# Side-chain swaps in a minibinder against a phosphohexomutase domain

The starting design is a 93-residue minibinder that lays its second and third helices across the strands and loops of its target, a bacterial alpha-D-phosphohexomutase C-terminal domain-containing protein. All structures and binding effects described here are computed, not measured.

Target sequence: MIQEVYDVVGSFAMGRIDLHITEEIKQTVLANCKAGKYASFGNYTIEKVEDLDGFKFHLGNGEWVMIRASGTEPVLRVYSESSTQEKAEAILQACKHTILA

Starting design: QSRRERFKRKFFRLFRRYAREAEENDLEEARSFLSEEAFRLAARNVSDRDEAFRVIFELDDLFEERGPEPTREEVEELAEKYFELFWEVIERN

A model of the two together, with the target as the first chain:
């Protein structure tokens, strides 16, 4: 499993991880996202969800986590944005632990 | 033009490194490296962070179109196509 957090110029950081899972788990997670089943990821309360390009979960304070499905692989791509690398990573992990629980 | 040429050279170096790593190493690791470096290059050259994320989403989408194991020729075609999309983002900023 490859997990990356990127430093960027300015006031934000990005996290990105590919979750390699079974197709059954992938479809379950996508169905849960579509049904609005997640109220939080760990200590991060989900305030708004946008579903135009995958599922983007807004966590407040300019923070978010996004799940995009691969169309061809049993992979969910998870991206996060926060003010620091450490926070972007924490958001990724909170999301991962919740959706794979 | 000179800025475009410098950027294109950096950009194609990333794809050539990806092609070498994909042949000799874990393809997933090589693709992850390419995504990270492309994002960093975009982030240093755009003022809008949504544009930097769009660069990554476009790259992921282009690889979806070509399948999991593109040939060397396909990597070069991807590099050219993706550079044009990338440069469009850079030029706007």
């Amino acid at each position: 499993m490859i997990q990356e957090v990127y430093d960027v110029v300015g006031s934000f950081a990005m996290g990105r991880i590919d979750l390699h899972i079974t197709e059954e788990i992938k479809q379950t997670v996508l169905a849960n996202c579509k049904a609005g089943k997640y109220a939080s990821f760990g200590n991060y309360t989900i305030e708004k969800v946008e579903d135009l390009d995958g599922f983007k979960f807004h966590l407040g304070n300019g923070e978010w986590v996004m799940i995009r499905a691969s169309g061809t692989e049993p992979v969910l791509r998870v991206y996060s944005e926060s003010s620091t690398q450490e926070k972007a990573e924490a958001i990724l992990q909170a999301c991962k632990h919740t959706i794979l629980a | 033009q000179s800025r475009r040429e410098r950027f294109k050279r950096k950009f194609f170096r990333l794809f050539r490194r990806y092609a070498r790593e994909a042949e000799e190493n874990d393809l997933e690791e090589a693709r992850s490296f390419l995504s990270e470096e492309a994002f960093r290059l975009a982030a240093r050259n755009v003022s809008d962070r949504d544009e930097a994320f769009r660069v990554i989403f476009e790259l992921d989408d282009l690889f979806e179109e070509r399948g999991p194991e593109p040939t060397r020729e396909e990597v070069e075609e991807l590099a050219e196509k993706y550079f044009e999309l990338f440069w469009e983002v850079i030029e706007r900023n």

Binder Phe39, Phe53 and Ile56 gather around target Met14, while binder Phe57 rests on target Met66, Arg68 and Tyr79. The binder's Asp60, Asp61 and Glu64 pair with target Arg16, Arg68 and Arg77, respectively. Each design below carries swaps in the binder and is compared with the baseline, the best design up to that point.

## 1. p.Phe53Trp

Computed binding is essentially unchanged by p.Phe53Trp. On helix 3, phenylalanine contacts target Phe12, Met14, Trp64 and Glu81. Tryptophan reaches target Tyr79 and Ser80 and hydrogen-bonds to Glu81, but leaves Phe12 as the binder shifts. Gains and losses may cancel, and the starting design remains the baseline.

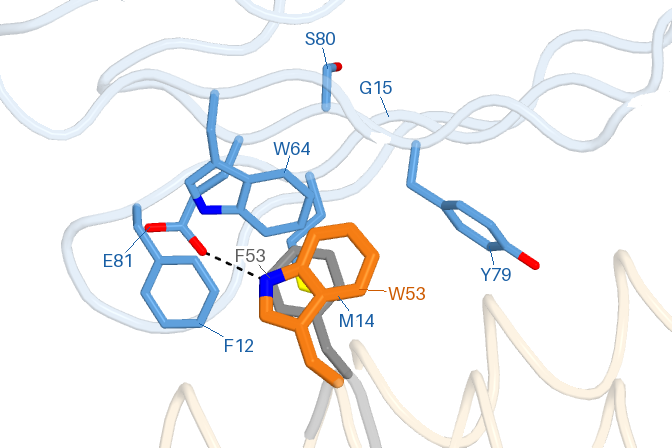
The p.Phe53Trp swap, with the old side chain gray, the new one orange, and target residues including Met14, Trp64 and Glu81 blue. These views use one predicted model apiece and draw its polar contacts as dashes; the text goes by what most predictions agree on, which may be fewer bonds.

## 2. p.Arg49Leu/p.Asp60Leu

With p.Arg49Leu/p.Asp60Leu, computed binding goes down sharply. In the baseline, these helix 3 residues form salt bridges with target Glu81 and Arg16, respectively. Leucine can form neither, which may explain why no reliable binding arrangement emerges, although the two effects cannot be separated.

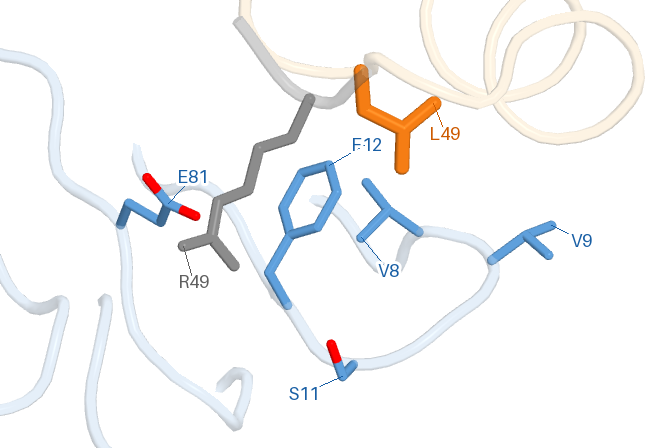
The p.Arg49Leu swap, overlaid on the earlier design's pose, beside target Phe12 and Glu81.

## 3. p.Glu36Lys/p.Glu64Asp

The pair p.Glu36Lys/p.Glu64Asp is expected to enhance affinity and becomes the baseline. Binder position 36, on helix 2, has no consistent target contact before or after. The shorter Asp64 keeps its bonds to target Ser70 and Arg77 and here sits clear of the acidic Glu73. Less repulsion could help, but neither swap is tested alone.

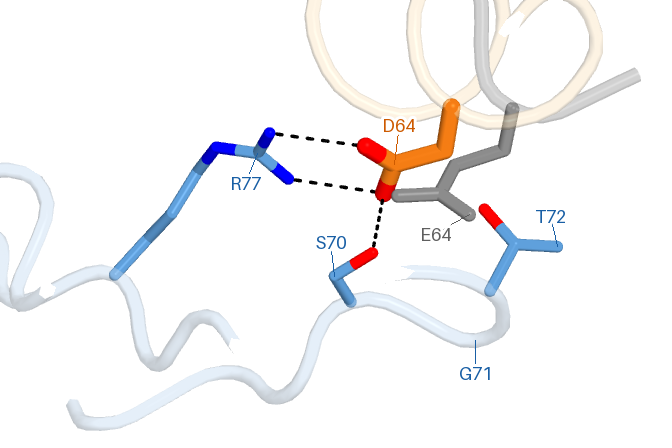
The p.Glu64Asp swap beside target Ser70, Thr72 and Arg77.

## 4. p.Asp64Ser

Computed binding goes down with p.Asp64Ser. Serine hydrogen-bonds to target Ser70 and Arg77, but the salt bridge to Arg77 and the backbone hydrogen bond to Thr72 disappear, and the binder shifts. A neutral hydroxyl seems a poor substitute for the charge.

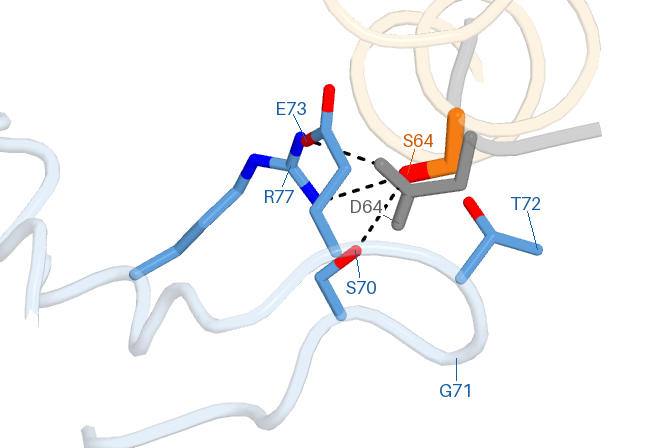
The p.Asp64Ser swap with target Ser70, Thr72 and Arg77.

## 5. p.Asp60Asn

The swap p.Asp60Asn is expected to reduce affinity greatly. In the baseline, binder Asp60 bridges target Arg16 and Arg77 and hydrogen-bonds to Tyr79. With asparagine, similar in size but neutral, the binder cannot be placed with confidence, suggesting that charge matters here.

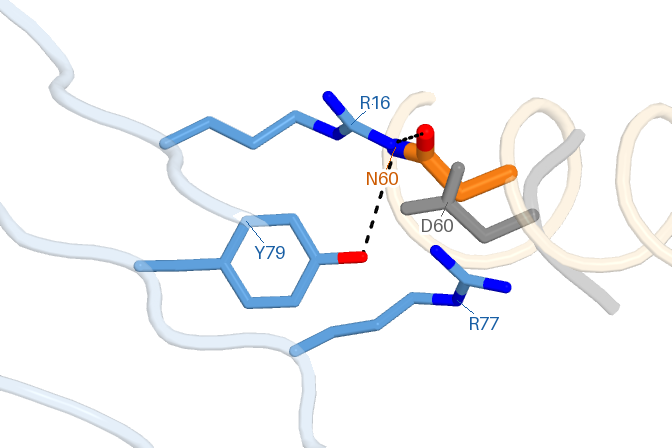
The p.Asp60Asn swap with target Arg16, Arg77 and Tyr79.

## 6. p.Lys36Ile

With p.Lys36Ile, computed binding holds about level, so lysine stays. It has no lasting partner on the target, and isoleucine only grazes target Met14, probably burying too little surface to matter.

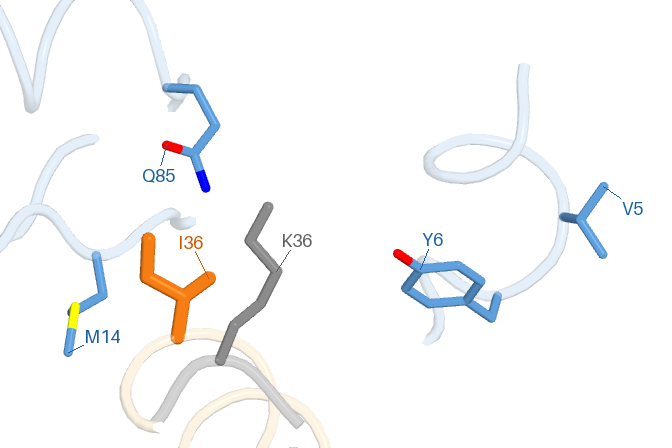
The p.Lys36Ile swap with target Tyr6, Met14 and Gln85.

## 7. p.Lys36Pro/p.Ala43Gly

Computed binding goes down steeply for p.Lys36Pro/p.Ala43Gly, and the binder's placement becomes uncertain. Direct contacts explain little, since binder Lys36 has no stable partner and Ala43 merely brushes target Val9. Proline and glycine both disfavor helices, so helix 2 may be destabilized.

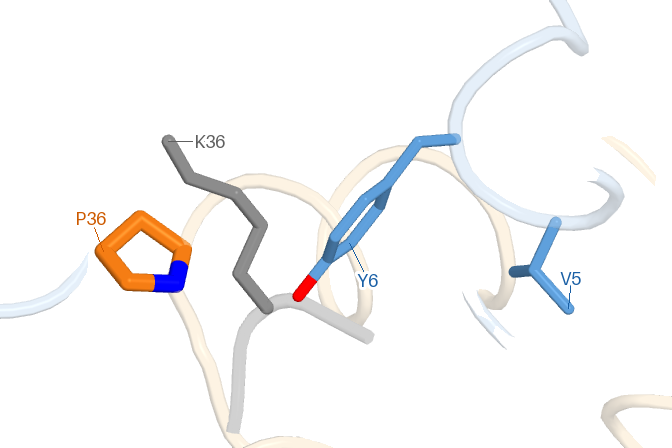
The p.Lys36Pro swap with target Val5 and Tyr6.

## 8. p.Phe53Ile

The swap p.Phe53Ile is expected to reduce affinity. Phenylalanine spans target Met14, Trp64 and Glu81, whereas isoleucine reaches only Trp64. Hydrophobicity alone appears insufficient without the breadth of a ring.

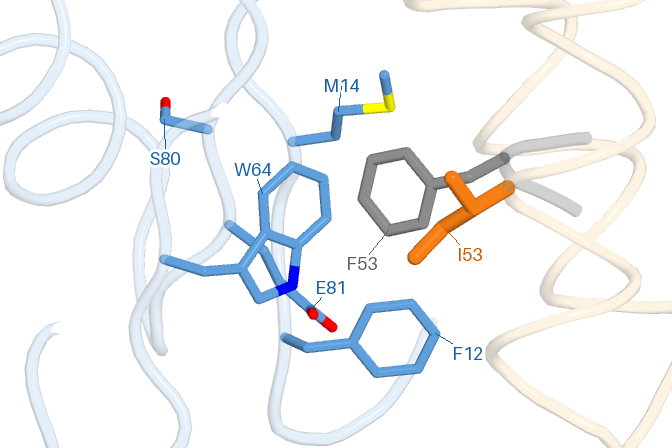
The p.Phe53Ile swap near target Met14, Trp64 and Glu81.

## 9. p.Ser32Asn/p.Arg40Tyr

Computed binding goes up with p.Ser32Asn/p.Arg40Tyr, and both swaps join the baseline. Neither original helix 2 residue engages the target consistently. Binder Asn32 now lightly touches target Arg16, while the tyrosine lies against target Phe12 and hydrogen-bonds to the Met14 backbone. Elsewhere, binder Arg54 gains a salt bridge to target Asp53, and binder Ile56 leaves Met14. Tyrosine makes the more substantial contacts, but its contribution is not isolated.

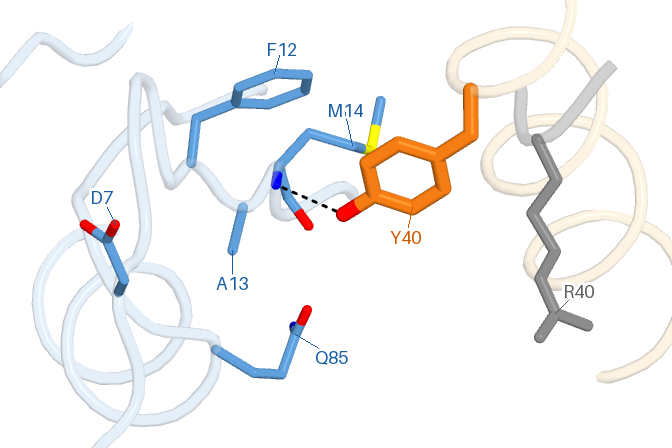
The p.Arg40Tyr swap beside target Phe12, Ala13 and Met14.

## 10. p.Glu28Ser/p.Phe53Asp

Together, p.Glu28Ser/p.Phe53Asp are expected to reduce affinity severely. On helix 2, serine loses glutamate's hydrogen bond to target His20. Aspartate still touches target Trp64 but gives up Met14 and brings negative charge near Glu81. Lost packing and new repulsion plausibly add up.

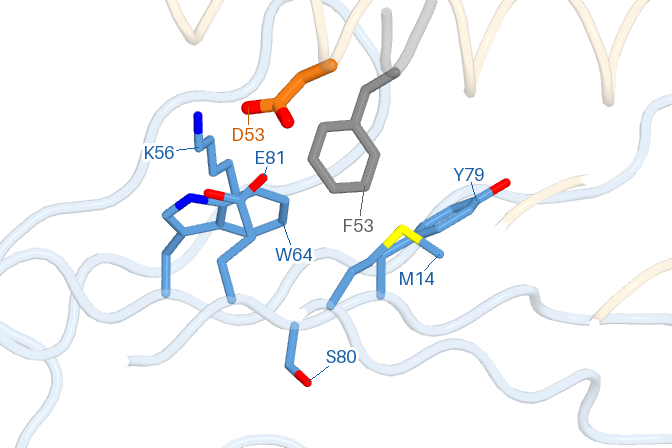
The p.Phe53Asp swap with target Met14, Trp64 and Glu81.

## 11. p.Asp64Tyr

For p.Asp64Tyr, computed binding goes down. Tyrosine lies against target Asp18, Glu73 and Arg77 and hydrogen-bonds to Asp18, but lacks aspartate's Ser70 hydrogen bond and Arg77 salt bridge. The added packing apparently fails to compensate, even though binder Asp61 now pairs with that arginine.

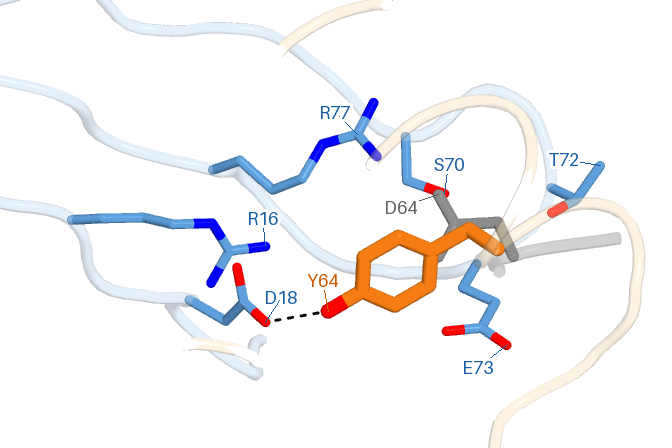
The p.Asp64Tyr swap among target Asp18, Glu73 and Arg77.

## 12. p.Asp60Asn

On the current baseline, p.Asp60Asn again sends computed binding far down. Asparagine hydrogen-bonds to target Arg16 and Tyr79 and still rests on Arg77, but the salt bridge to Arg16 is gone, as are the binder's contacts with target Asp53. Hydrogen bonding seems unable to replace the charge.

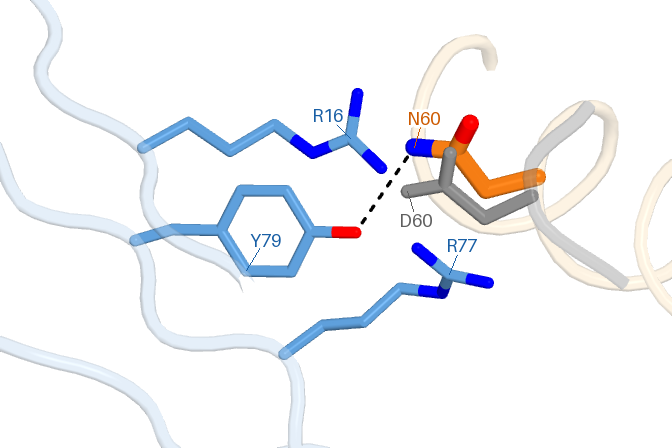
The p.Asp60Asn swap beside target Arg16, Arg77 and Tyr79.

## 13. p.Glu28Ser/p.Phe53Ile

The combination p.Glu28Ser/p.Phe53Ile is expected to reduce affinity greatly. Serine forfeits the hydrogen bond to target His20, and isoleucine retains only target Trp64. The drop exceeds that for isoleucine alone, hinting that binder position 28 contributes, although the baselines differ.

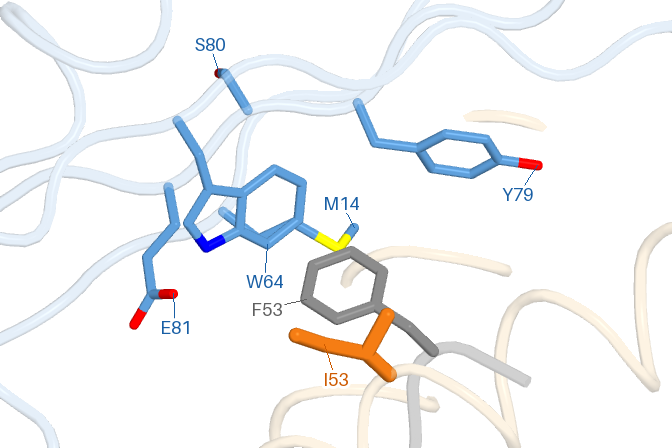
The p.Phe53Ile swap with target Met14, Trp64 and Tyr79.

## 14. p.Asp64Ser

When p.Asp64Ser is repeated on this baseline, computed binding goes down again. Serine hydrogen-bonds to target Glu73 and Arg77, replacing aspartate's Ser70 bond and Arg77 salt bridge. Both serine designs lack that bridge, making its loss a likely cause.

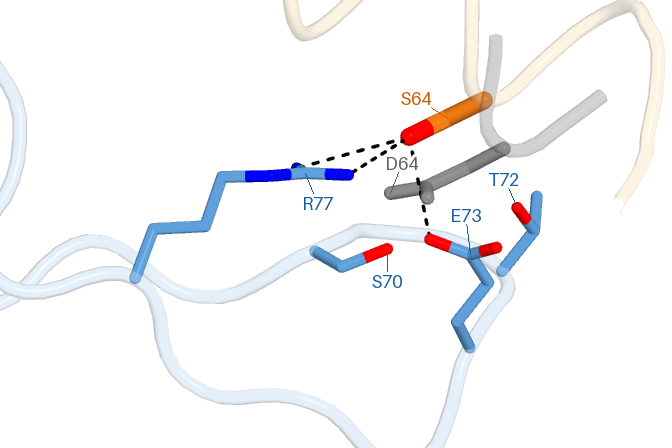
The p.Asp64Ser swap near target Ser70, Glu73 and Arg77.

## 15. p.Phe53Asp

Alone, p.Phe53Asp is expected to reduce affinity. Aspartate again loses target Met14 and sits near the like-charged Glu81. The penalty is milder than in design 10 on the same baseline, which suggests that serine at binder position 28 carries its own cost.

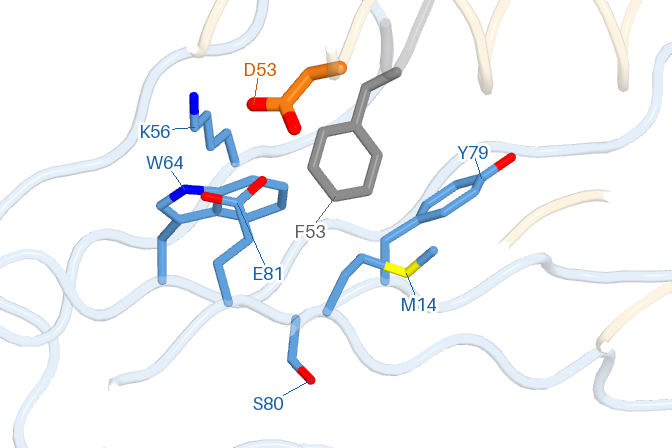
The p.Phe53Asp swap beside target Met14, Trp64 and Glu81.

## 16. p.Asp50Glu/p.Asp64Asn

Computed binding goes down sharply with p.Asp50Glu/p.Asp64Asn. Binder Glu50, on helix 3, preserves the salt bridge to target Lys56. Asparagine keeps target Ser70 but holds Arg77 by a hydrogen bond instead of a salt bridge. The binder also loses contacts with target Asp53. The missing charge is a plausible cause, though either swap may contribute.

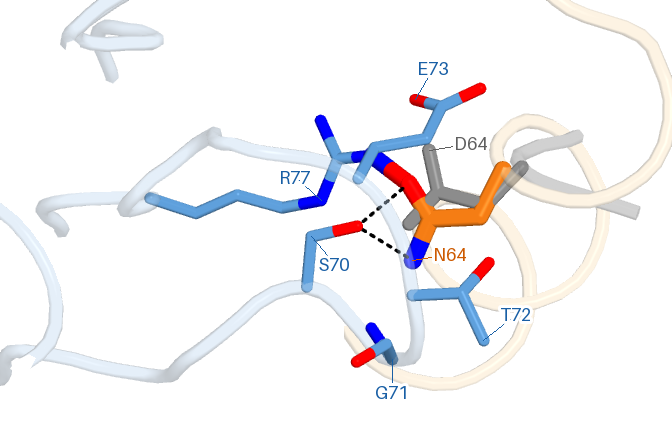
The p.Asp64Asn swap with target Ser70, Glu73 and Arg77.

## 17. p.Glu28Asp

The swap p.Glu28Asp is expected to enhance affinity and is carried forward. The shorter acid keeps the hydrogen bond to target His20 and also nestles against it, while binder Asn32 gains a hydrogen bond to target Arg16. A closer fit is a likelier explanation than relief of repulsion, because target Asp18 remains nearby.

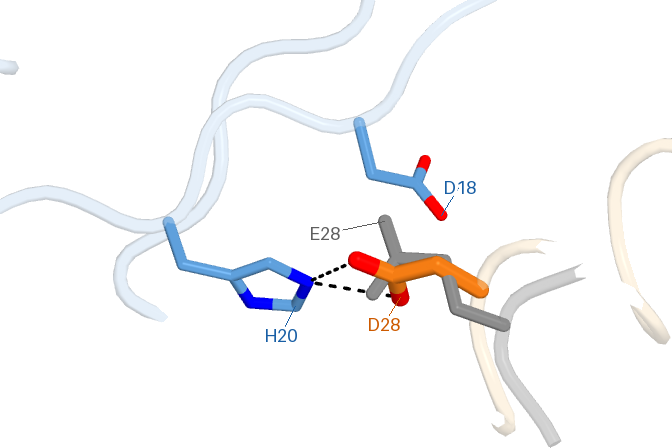
The p.Glu28Asp swap beside target Asp18 and His20.

## 18. p.Arg31Tyr/p.Phe57Glu

With p.Arg31Tyr/p.Phe57Glu, computed binding goes down heavily, and no dependable complex is predicted. Tyrosine removes a positive charge near target Arg16 and Arg77. Glutamate replaces a ring that covers target Asp53, Met66, Arg68 and Tyr79. Losing that packing may dominate, but the swaps are not tested separately.

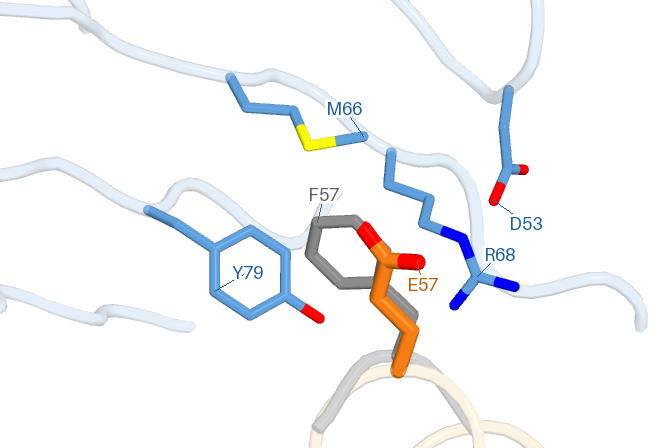
The p.Phe57Glu swap with target Asp53, Met66, Arg68 and Tyr79.

## 19. p.Phe53Trp

Applied to the current baseline, p.Phe53Trp makes computed binding go up and is kept. The larger ring retains target Met14 and Trp64, adds Tyr79 and Ser80, and hydrogen-bonds to Glu81, although the binder's contacts with target Lys56 and Asp53 lapse. Unlike in design 1, the outgoing phenylalanine has no contact with target Phe12 to surrender, which may explain the different result.

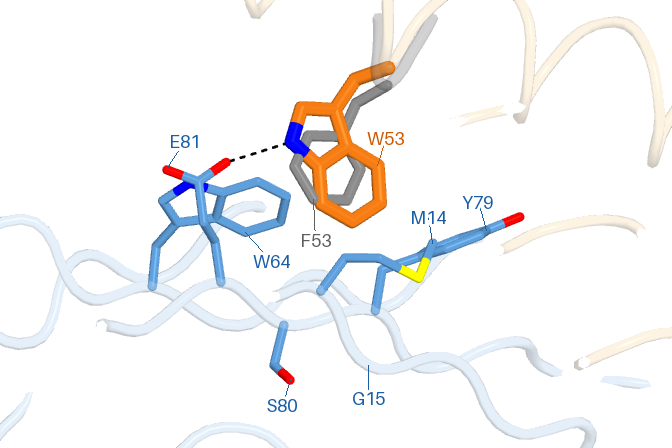
The p.Phe53Trp swap among target Met14, Trp64, Tyr79, Ser80 and Glu81.

## What the target favors

Design 19 is the best overall, with a confidently modelled interface and computed binding far above the start. It carries p.Glu28Asp/p.Ser32Asn/p.Glu36Lys/p.Arg40Tyr/p.Phe53Trp/p.Glu64Asp.

Final design: QSRRERFKRKFFRLFRRYAREAEENDLDEARNFLSKEAFYLAARNVSDRDEAWRVIFELDDLFDERGPEPTREEVEELAEKYFELFWEVIERN

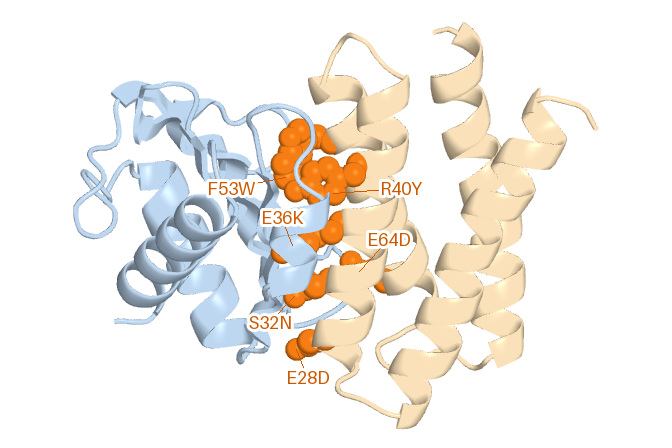
The final complex, with the target pale blue, the binder pale orange, and side chains that differ from the start as orange spheres.

The predictions favor acids on helix 3 facing the target's arginines, especially binder Asp60 against target Arg16 and Arg77, and binder Asp64 against target Arg77 and Ser70. They also favor a large aromatic at binder position 53, over target Met14 and Trp64, with tryptophan's advantage depending on the surrounding design. Binder Phe57 and Tyr40 extend the aromatic packing, though the evidence for each comes from paired swaps. At binder position 28, aspartate suits target His20 best among the residues tried.

The predictions disfavor neutral side chains at binder positions 60 and 64, even ones that hydrogen-bond, and smaller aliphatic or acidic ones at 53. More tentatively, they argue against serine at 28, an acid at 57 and helix-breaking residues in helix 2.